# Fitting a helical minibinder to a peptidoglycan binding-like domain

A site built from helices and loops poses a mixed chemical problem. Nonpolar side chains invite burial, while charged groups and exposed backbone need partners to replace the water they lose. The target here was a peptidoglycan binding-like domain-containing protein from Hyphomicrobiales, and the binder had 77 residues. All structures and binding changes are a computational model's predictions, not observations.

Target: MTEPDSWGSGATSAAGTKTPQGATLVSRAQTLLNKLGYDVGVPDGLAGEKTRTGVKRFQERNGLAQTGEVTIPLVTQLEALAS

Starting binder: MSKREVADYFEEGVTYLDELLEKLSPKLRKIFESKLDGIAKDFRKEMAKPDDSTTRLERILNRLIDLNVDAVKAIAA

The two are predicted to dock like this:
């Protein structure tokens, strides 16, 4: 059984074709987290363990509940800070 | 993402924007509400299409996120 999600350990194989001409929500979050210094690996649009950890670290530093989840408020705040 | 997942995020984005807009002057809030109405109209139109592609829906979601970012910046100004 070959499941791209099962290797969410940060591999950047061709399975990341879910990023059309705009970034996906998750890949947008990953790009912004990396820009802000929360190394989450390659922005592949897959919310693996590195992404979850990076989100939690961002949330901790900003006094937010440490859910580790990519949400609209999270991406909104990331974009505002990175711009 | 599936169309259902994109729609769930869109609803989340509208809810968050409504909270942000409570912090703006009535004049500025109306401007944002007008922009939101246009984005929501486009989203409903695209959701009504029979295809399963989410590319256009995700672009409209990005427009909503950008509007949320603008609202955050307007609050901070």
């Amino acid at each position: 059984m070959t499941e791209p999600d099962s290797w969410g350990s940060g591999a950047t194989s061709a399975a990341g074709t879910k990023t059309p001409q705009g970034a996906t929500l998750v890949s947008r979050a990953q790009t912004l987290l990396n820009k802000l210094g929360y190394d989450v690996g390659v922005p592949d649009g897959l919310a693996g363990e590195k992404t979850r950890t990076g989100v939690k670290r961002f949330q901790e530093r900003n006094g937010l509940a440490q859910t580790g989840e990519v949400t609209i408020p999270l991406v909104t705040q990331l974009e505002a800070l990175a711009s | 993402m599936s169309k259902r997942e994109v729609a769930d995020y869109f609803e989340e984005g509208v809810t968050y924007l409504d909270e942000l807009l409570e912090k703006l002057s009535p004049k500025l809030r109306k401007i944002f509400e007008s922009k939101l109405d246009g984005i929501a109209k486009d989203f409903r139109k695209e959701m009504a299409k029979p295809d399963d592609s989410t590319t256009r829906l995700e672009r409209i979601l990005n427009r909503l996120i950008d509007l949320n970012v603008d609202a955050v910046k307007a609050i901070a100004a």

Initially, the binder's first helix laid Tyr9, Glu12 and Tyr16 along the target's Leu25, Ile72, Pro73 and Thr76. Its third helix reached from the target's Ala23 and Arg28 to Glu79 and Ser83. Mutations always refer to the binder, and each design was made from and compared with the running best.

## R59L and N62Y

With R59L and N62Y, the design was predicted to bind better. On the third helix, Asn62 had hydrogen-bonded to the target's Arg28 and Ala23 backbone, whereas Tyr62 packed against Pro20 and Leu25. Position 59 remained peripheral. The binder's Asp66 lost its salt bridge to the target's Arg28, so added nonpolar burial may have outweighed the polar losses. This became the running best.

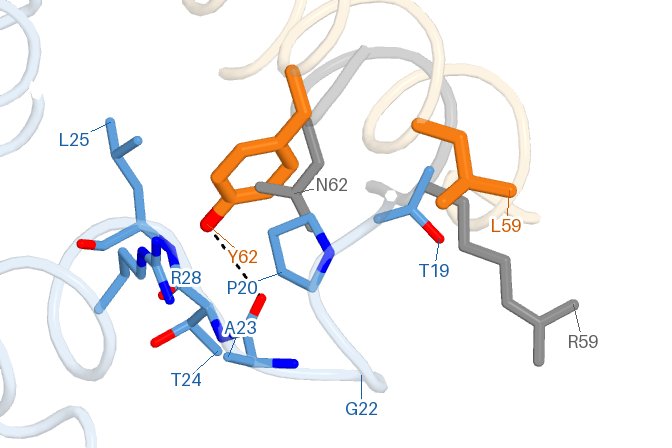
N62Y and R59L near the target's Pro20, Ala23, Leu25 and Arg28, with old side chains gray, new ones orange and target residues blue. Each close-up shows one of several predicted models, with close polar atoms joined by dashes; the discussion ignores those that don't recur across predictions.

## L59A, Y62L and I65V

Combining L59A, Y62L and I65V outperformed the running best in silico. Leu62 nestled against the target's Ala23, Thr24, Leu25 and Arg28. Val65 only grazed the surface where Ile65 had packed, and Ala59 made no lasting contact. The binder's Leu61 now met the target's Leu25 and Ile72, and the Asp66 salt bridge returned. Smaller side chains may have let the helix seat better. All three mutations were carried forward.

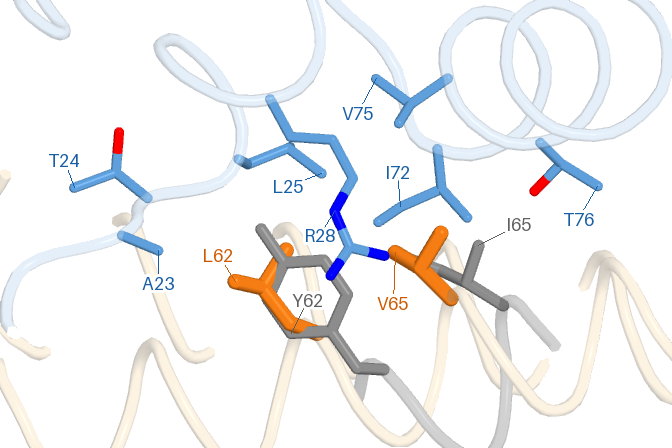
Y62L and I65V beside the target's Ala23, Thr24, Leu25, Arg28 and Ile72.

## E12D and K45R

The E12D and K45R design was expected to be a weaker binder. Glu12 had packed along the target's Thr71, Ile72 and Pro73 and hydrogen-bonded to the Ile72 backbone. Aspartate kept the charge but lost the bond, probably because it is one methylene shorter. The binder's Tyr9 also lost its hydrogen bond to the target's Val70 backbone. Position 45, on the second helix, stayed off the interface.

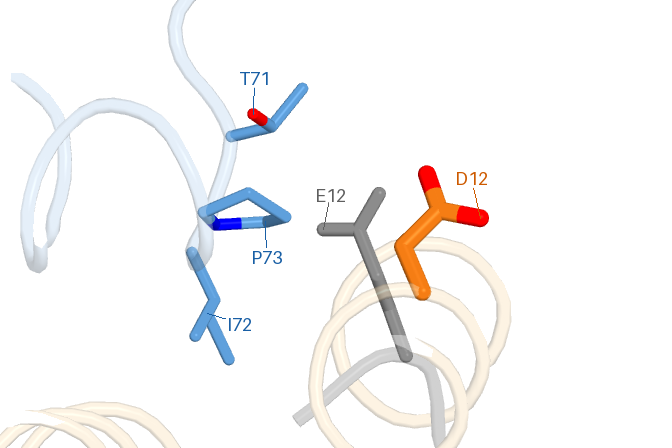
E12D beside the target's Thr71, Ile72 and Pro73.

## V65A, N68H and K73M

Together, V65A, N68H and K73M were predicted to bind far worse. On the third helix, Asn68 had rested on the target's Thr76, and Lys73 had hydrogen-bonded to Ser83, which methionine's side chain could hardly replicate. No reliable binding arrangement emerged, so contacts could not identify the cause.

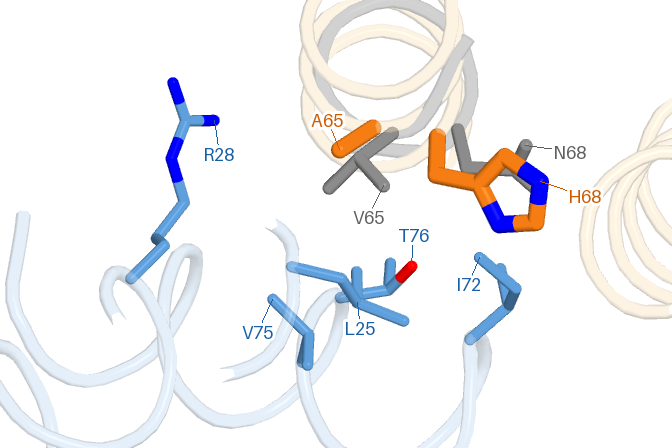
V65A and N68H laid onto the earlier design's pose, near the target's Leu25, Ile72 and Thr76.

## Y9F, E12D and L62Q

A design carrying Y9F, E12D and L62Q underperformed badly in silico. Phe9, lacking a hydroxyl, lost the hydrogen bond to the target's Val70, and Asp12 made no steady contact. Gln62 traded leucine's packing for a hydrogen bond to the target's Glu79, while the Asp66 salt bridge disappeared. Both helices had lost anchors, so the cost may have been shared.

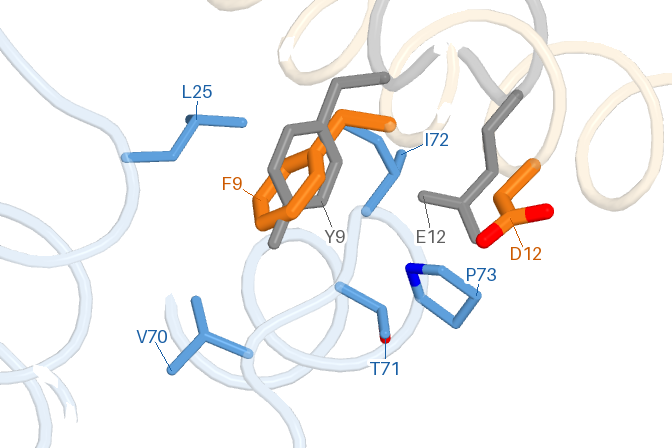
Y9F and E12D near the target's Leu25, Val70, Ile72 and Pro73.

## E12Y, E58L and N68L

E12Y, E58L and N68L gave what was expected to be a much weaker binder. Tyr12 packed only on the target's Pro73, without the backbone bond. Leu58 left the target's Thr24, where Glu58 had rested, although Leu68 kept the Thr76 contact. The binder also lost some Leu62 packing and its Asp66 salt bridge. Extra hydrophobicity apparently could not replace a specific fit.

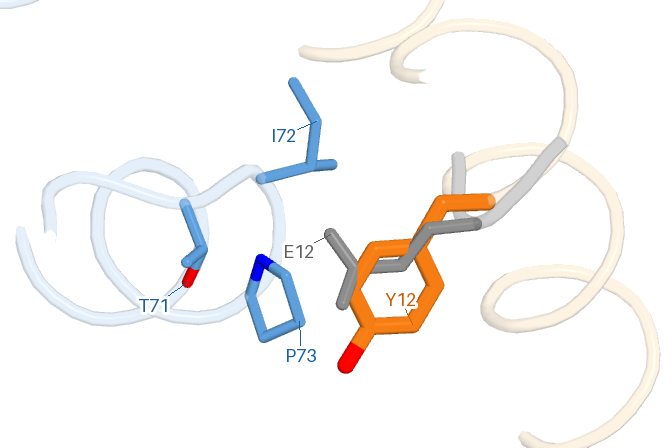
E12Y beside the target's Thr71, Ile72 and Pro73.

## E12D and Y16F

Pairing E12D with Y16F was predicted to make binding worse. Phe16, on the first helix, retained packing on the target's Pro73 and Thr76 and added Gln77. Asp12 only brushed Pro73, and the backbone hydrogen bonds from binder positions 9 and 12 both vanished. The shortened acid was the likelier cause.

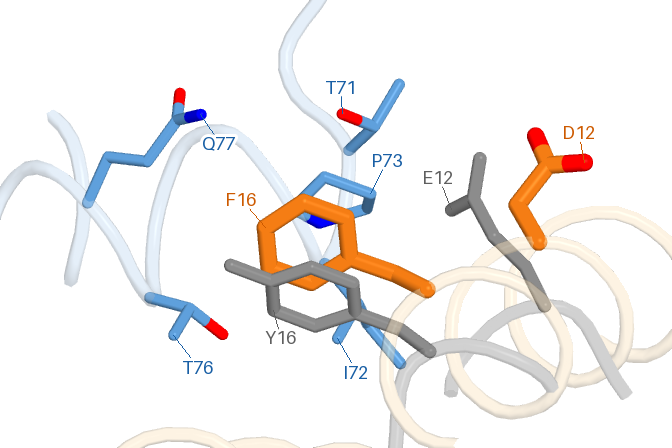
Y16F and E12D near the target's Ile72, Pro73, Thr76 and Gln77.

## Y16F and L36A

With Y16F and L36A, the design was predicted to bind about as well as the running best, which was retained. Phe16 covered the target's Pro73 and Thr76 just as tyrosine had, suggesting that the hydroxyl contributed little. Position 36, on the second helix, had no steady target contact with either side chain.

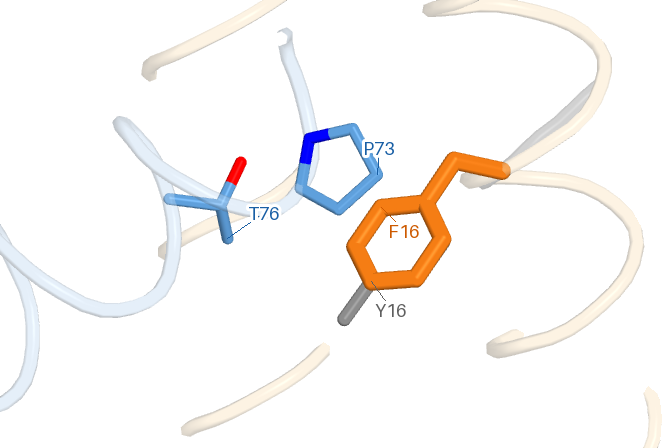
Y16F against the target's Pro73 and Thr76.

## E12F, G13P and E58K

The combination of E12F, G13P and E58K underperformed severely in silico. No dependable pose was found, leaving only chemical inference. Phenylalanine could not supply Glu12's side-chain hydrogen bond, proline at position 13 could distort the first helix, and Lys58 reversed a charge beside the target's Thr24.

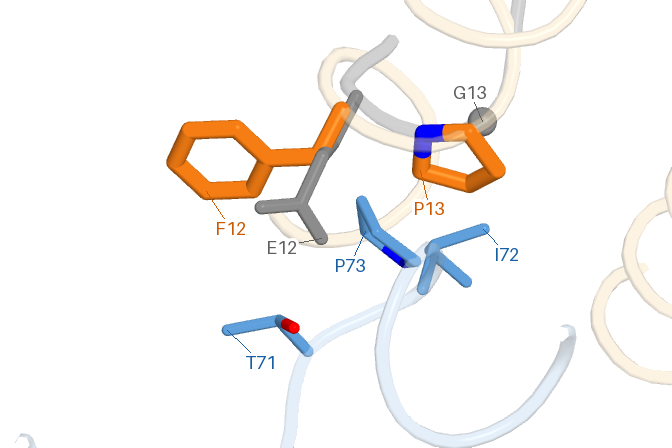
E12F and G13P laid onto the earlier design's pose, near the target's Thr71, Ile72 and Pro73.

## E12N, K41R and L62Q

Introducing E12N, K41R and L62Q produced a design expected to be a far weaker binder. Asn12 only skimmed the target's Thr71, Ile72 and Pro73, again suggesting insufficient reach. Gln62 gave up the leucine's packing and bonded to the target's Glu79. The binder's Asp66 left Arg28 and approached that same glutamate, a potentially repulsive pairing. Position 41 remained off the interface.

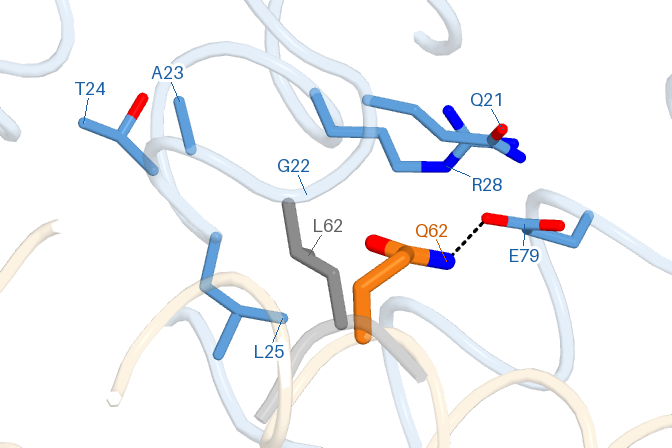
L62Q with the target's Ala23, Leu25, Arg28 and Glu79.

## Y16F and K35E

Y16F with K35E performed about the same in silico and was not carried forward. The ring again lay on the target's Pro73 and Thr76, reinforcing the idea that packing was its main job. The charge reversal on the second helix made no lasting contact with the target.

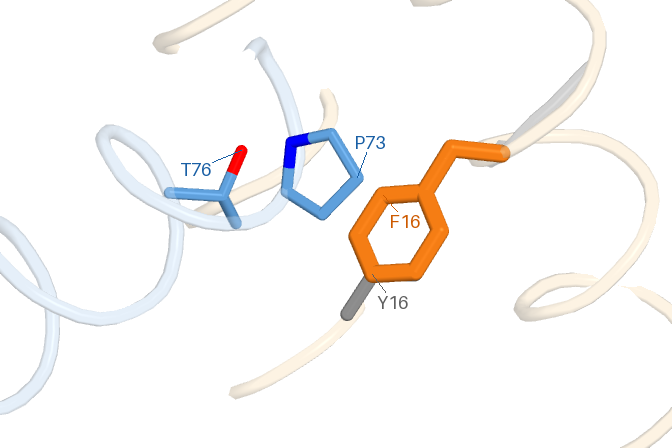
Y16F beside the target's Pro73 and Thr76.

## G13I, E58H and V65F

After G13I, E58H and V65F, the design was predicted to bind much worse. Ile13 packed on the target's Ile72, Phe65 on Val75, Thr76 and Glu79, and His58 reached Trp7. However, the binder shifted, and Tyr9 and Glu12 lost their backbone hydrogen bonds. Bulk at positions 13 and 65 may have pushed it out of register.

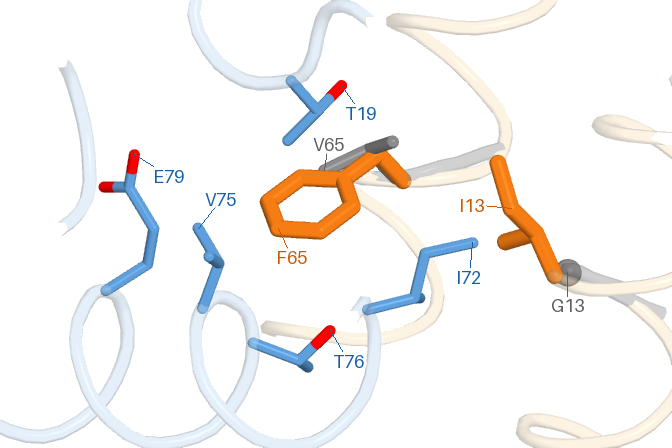
V65F and G13I near the target's Ile72, Val75, Thr76 and Glu79, with the old binder laid onto the new pose.

## E22A and L62N

The E22A and L62N design underperformed in silico. Position 22 had no steady target contact. Asn62 recovered its original hydrogen bonds to the target's Ala23 and Arg28, but leucine's packing was gone, as was the binder's Leu61 contact with Leu25. Those bonds, which carry a desolvation cost, seemed worth less than nonpolar burial.

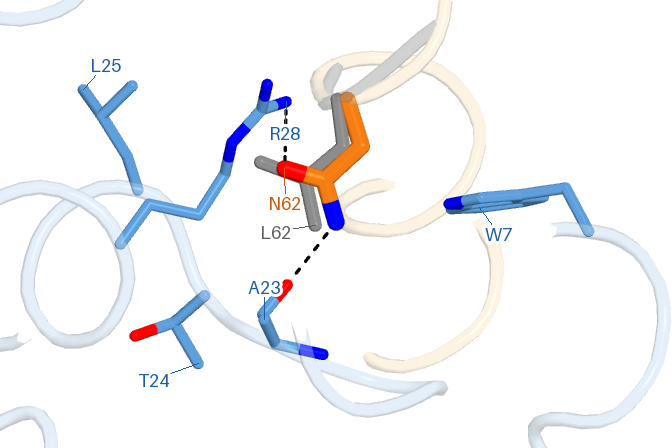
L62N near the target's Ala23, Leu25 and Arg28, with the old binder laid onto the new pose.

## V6A and L36A

V6A plus L36A was expected to yield a weaker binder. Neither position steadily touched the target, so direct contacts did not explain the result, yet Tyr9 and Glu12 lost their backbone bonds. Since L36A had been tolerated alongside Y16F, trimming Val6, alone or with Leu36, may have loosened the first helix's support.

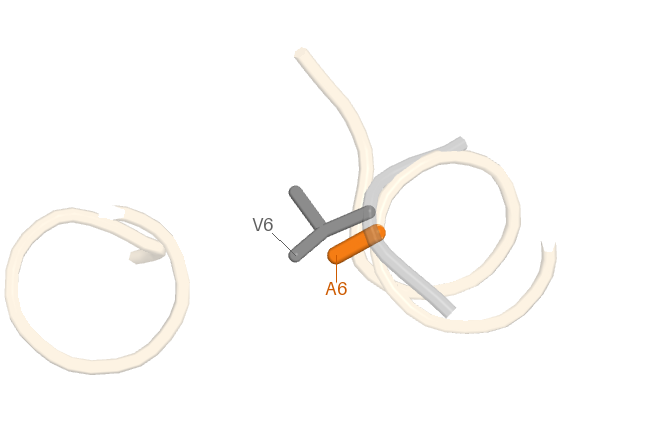
V6A, with the old binder laid onto the new pose and no target residue close enough to draw.

## Y9F and D66H

With Y9F and D66H, the design was predicted to bind far worse. Phe9 still packed on the target's Leu25 and Ile72 but could not hydrogen-bond to Val70. His66 gave up the salt bridge to the target's Arg28 and only grazed Glu79, while the binder's Leu61 and Leu62 each lost some packing. The two polar losses could not be weighed separately.

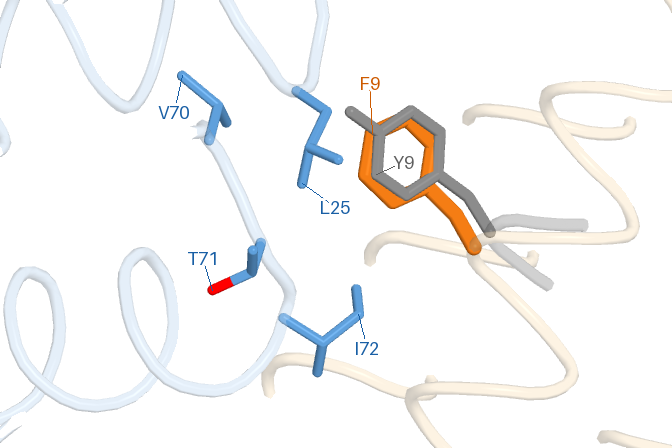
Y9F near the target's Leu25, Val70 and Ile72.

## E12I, E58H and N68P

E12I, E58H and N68P greatly underperformed the running best in silico. Without a trustworthy pose, no new contacts could be assigned. Ile12 lacked a hydrogen-bonding side chain, His58 replaced the glutamate beside the target's Thr24, and Pro68 may have disrupted the third helix where it met Thr76.

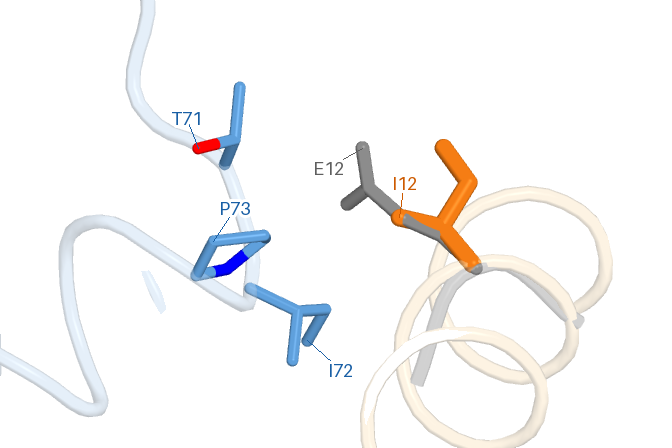
E12I laid onto the earlier design's pose, beside the target's Thr71, Ile72 and Pro73.

## The overall best design

The best design came from L59A, Y62L and I65V, and differed from the start by R59A, N62L and I65V. It was predicted to bind far better than the starting binder, with a confidently modelled interface.

Final binder: MSKREVADYFEEGVTYLDELLEKLSPKLRKIFESKLDGIAKDFRKEMAKPDDSTTRLEAILLRLVDLNVDAVKAIAA

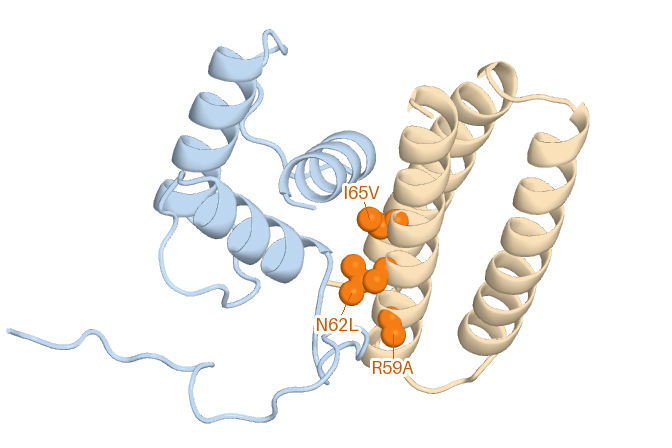
The final complex, with the target pale blue, the binder pale orange and side chains that differ from the start as orange spheres.

## What the target wants from a binder

The predictions favored nonpolar packing around the target's Leu25 and Ile72, supplied by the binder's Tyr9, Leu61 and Leu62. At position 62, designs with leucine fared better than those with tyrosine, asparagine or glutamine. Either tyrosine or phenylalanine at position 16 served to cover the target's Pro73 and Thr76.

They also favored polar groups able to reach the target's backbone: Tyr9 for Val70 and Glu12 for Ile72. Every design replacing either was predicted to bind worse, though always with other mutations present. Asp66 complemented the target's Arg28, although one improvement came without that salt bridge. The binder's Glu58, Asn68, Val69 and Lys73 completed the interface, with their individual worth unresolved.

On this evidence, the changes to avoid were shortening Glu12, making position 62 polar, adding bulk at positions 13 and 65 together, placing proline within the contacting helices, and trimming supporting residues such as Val6.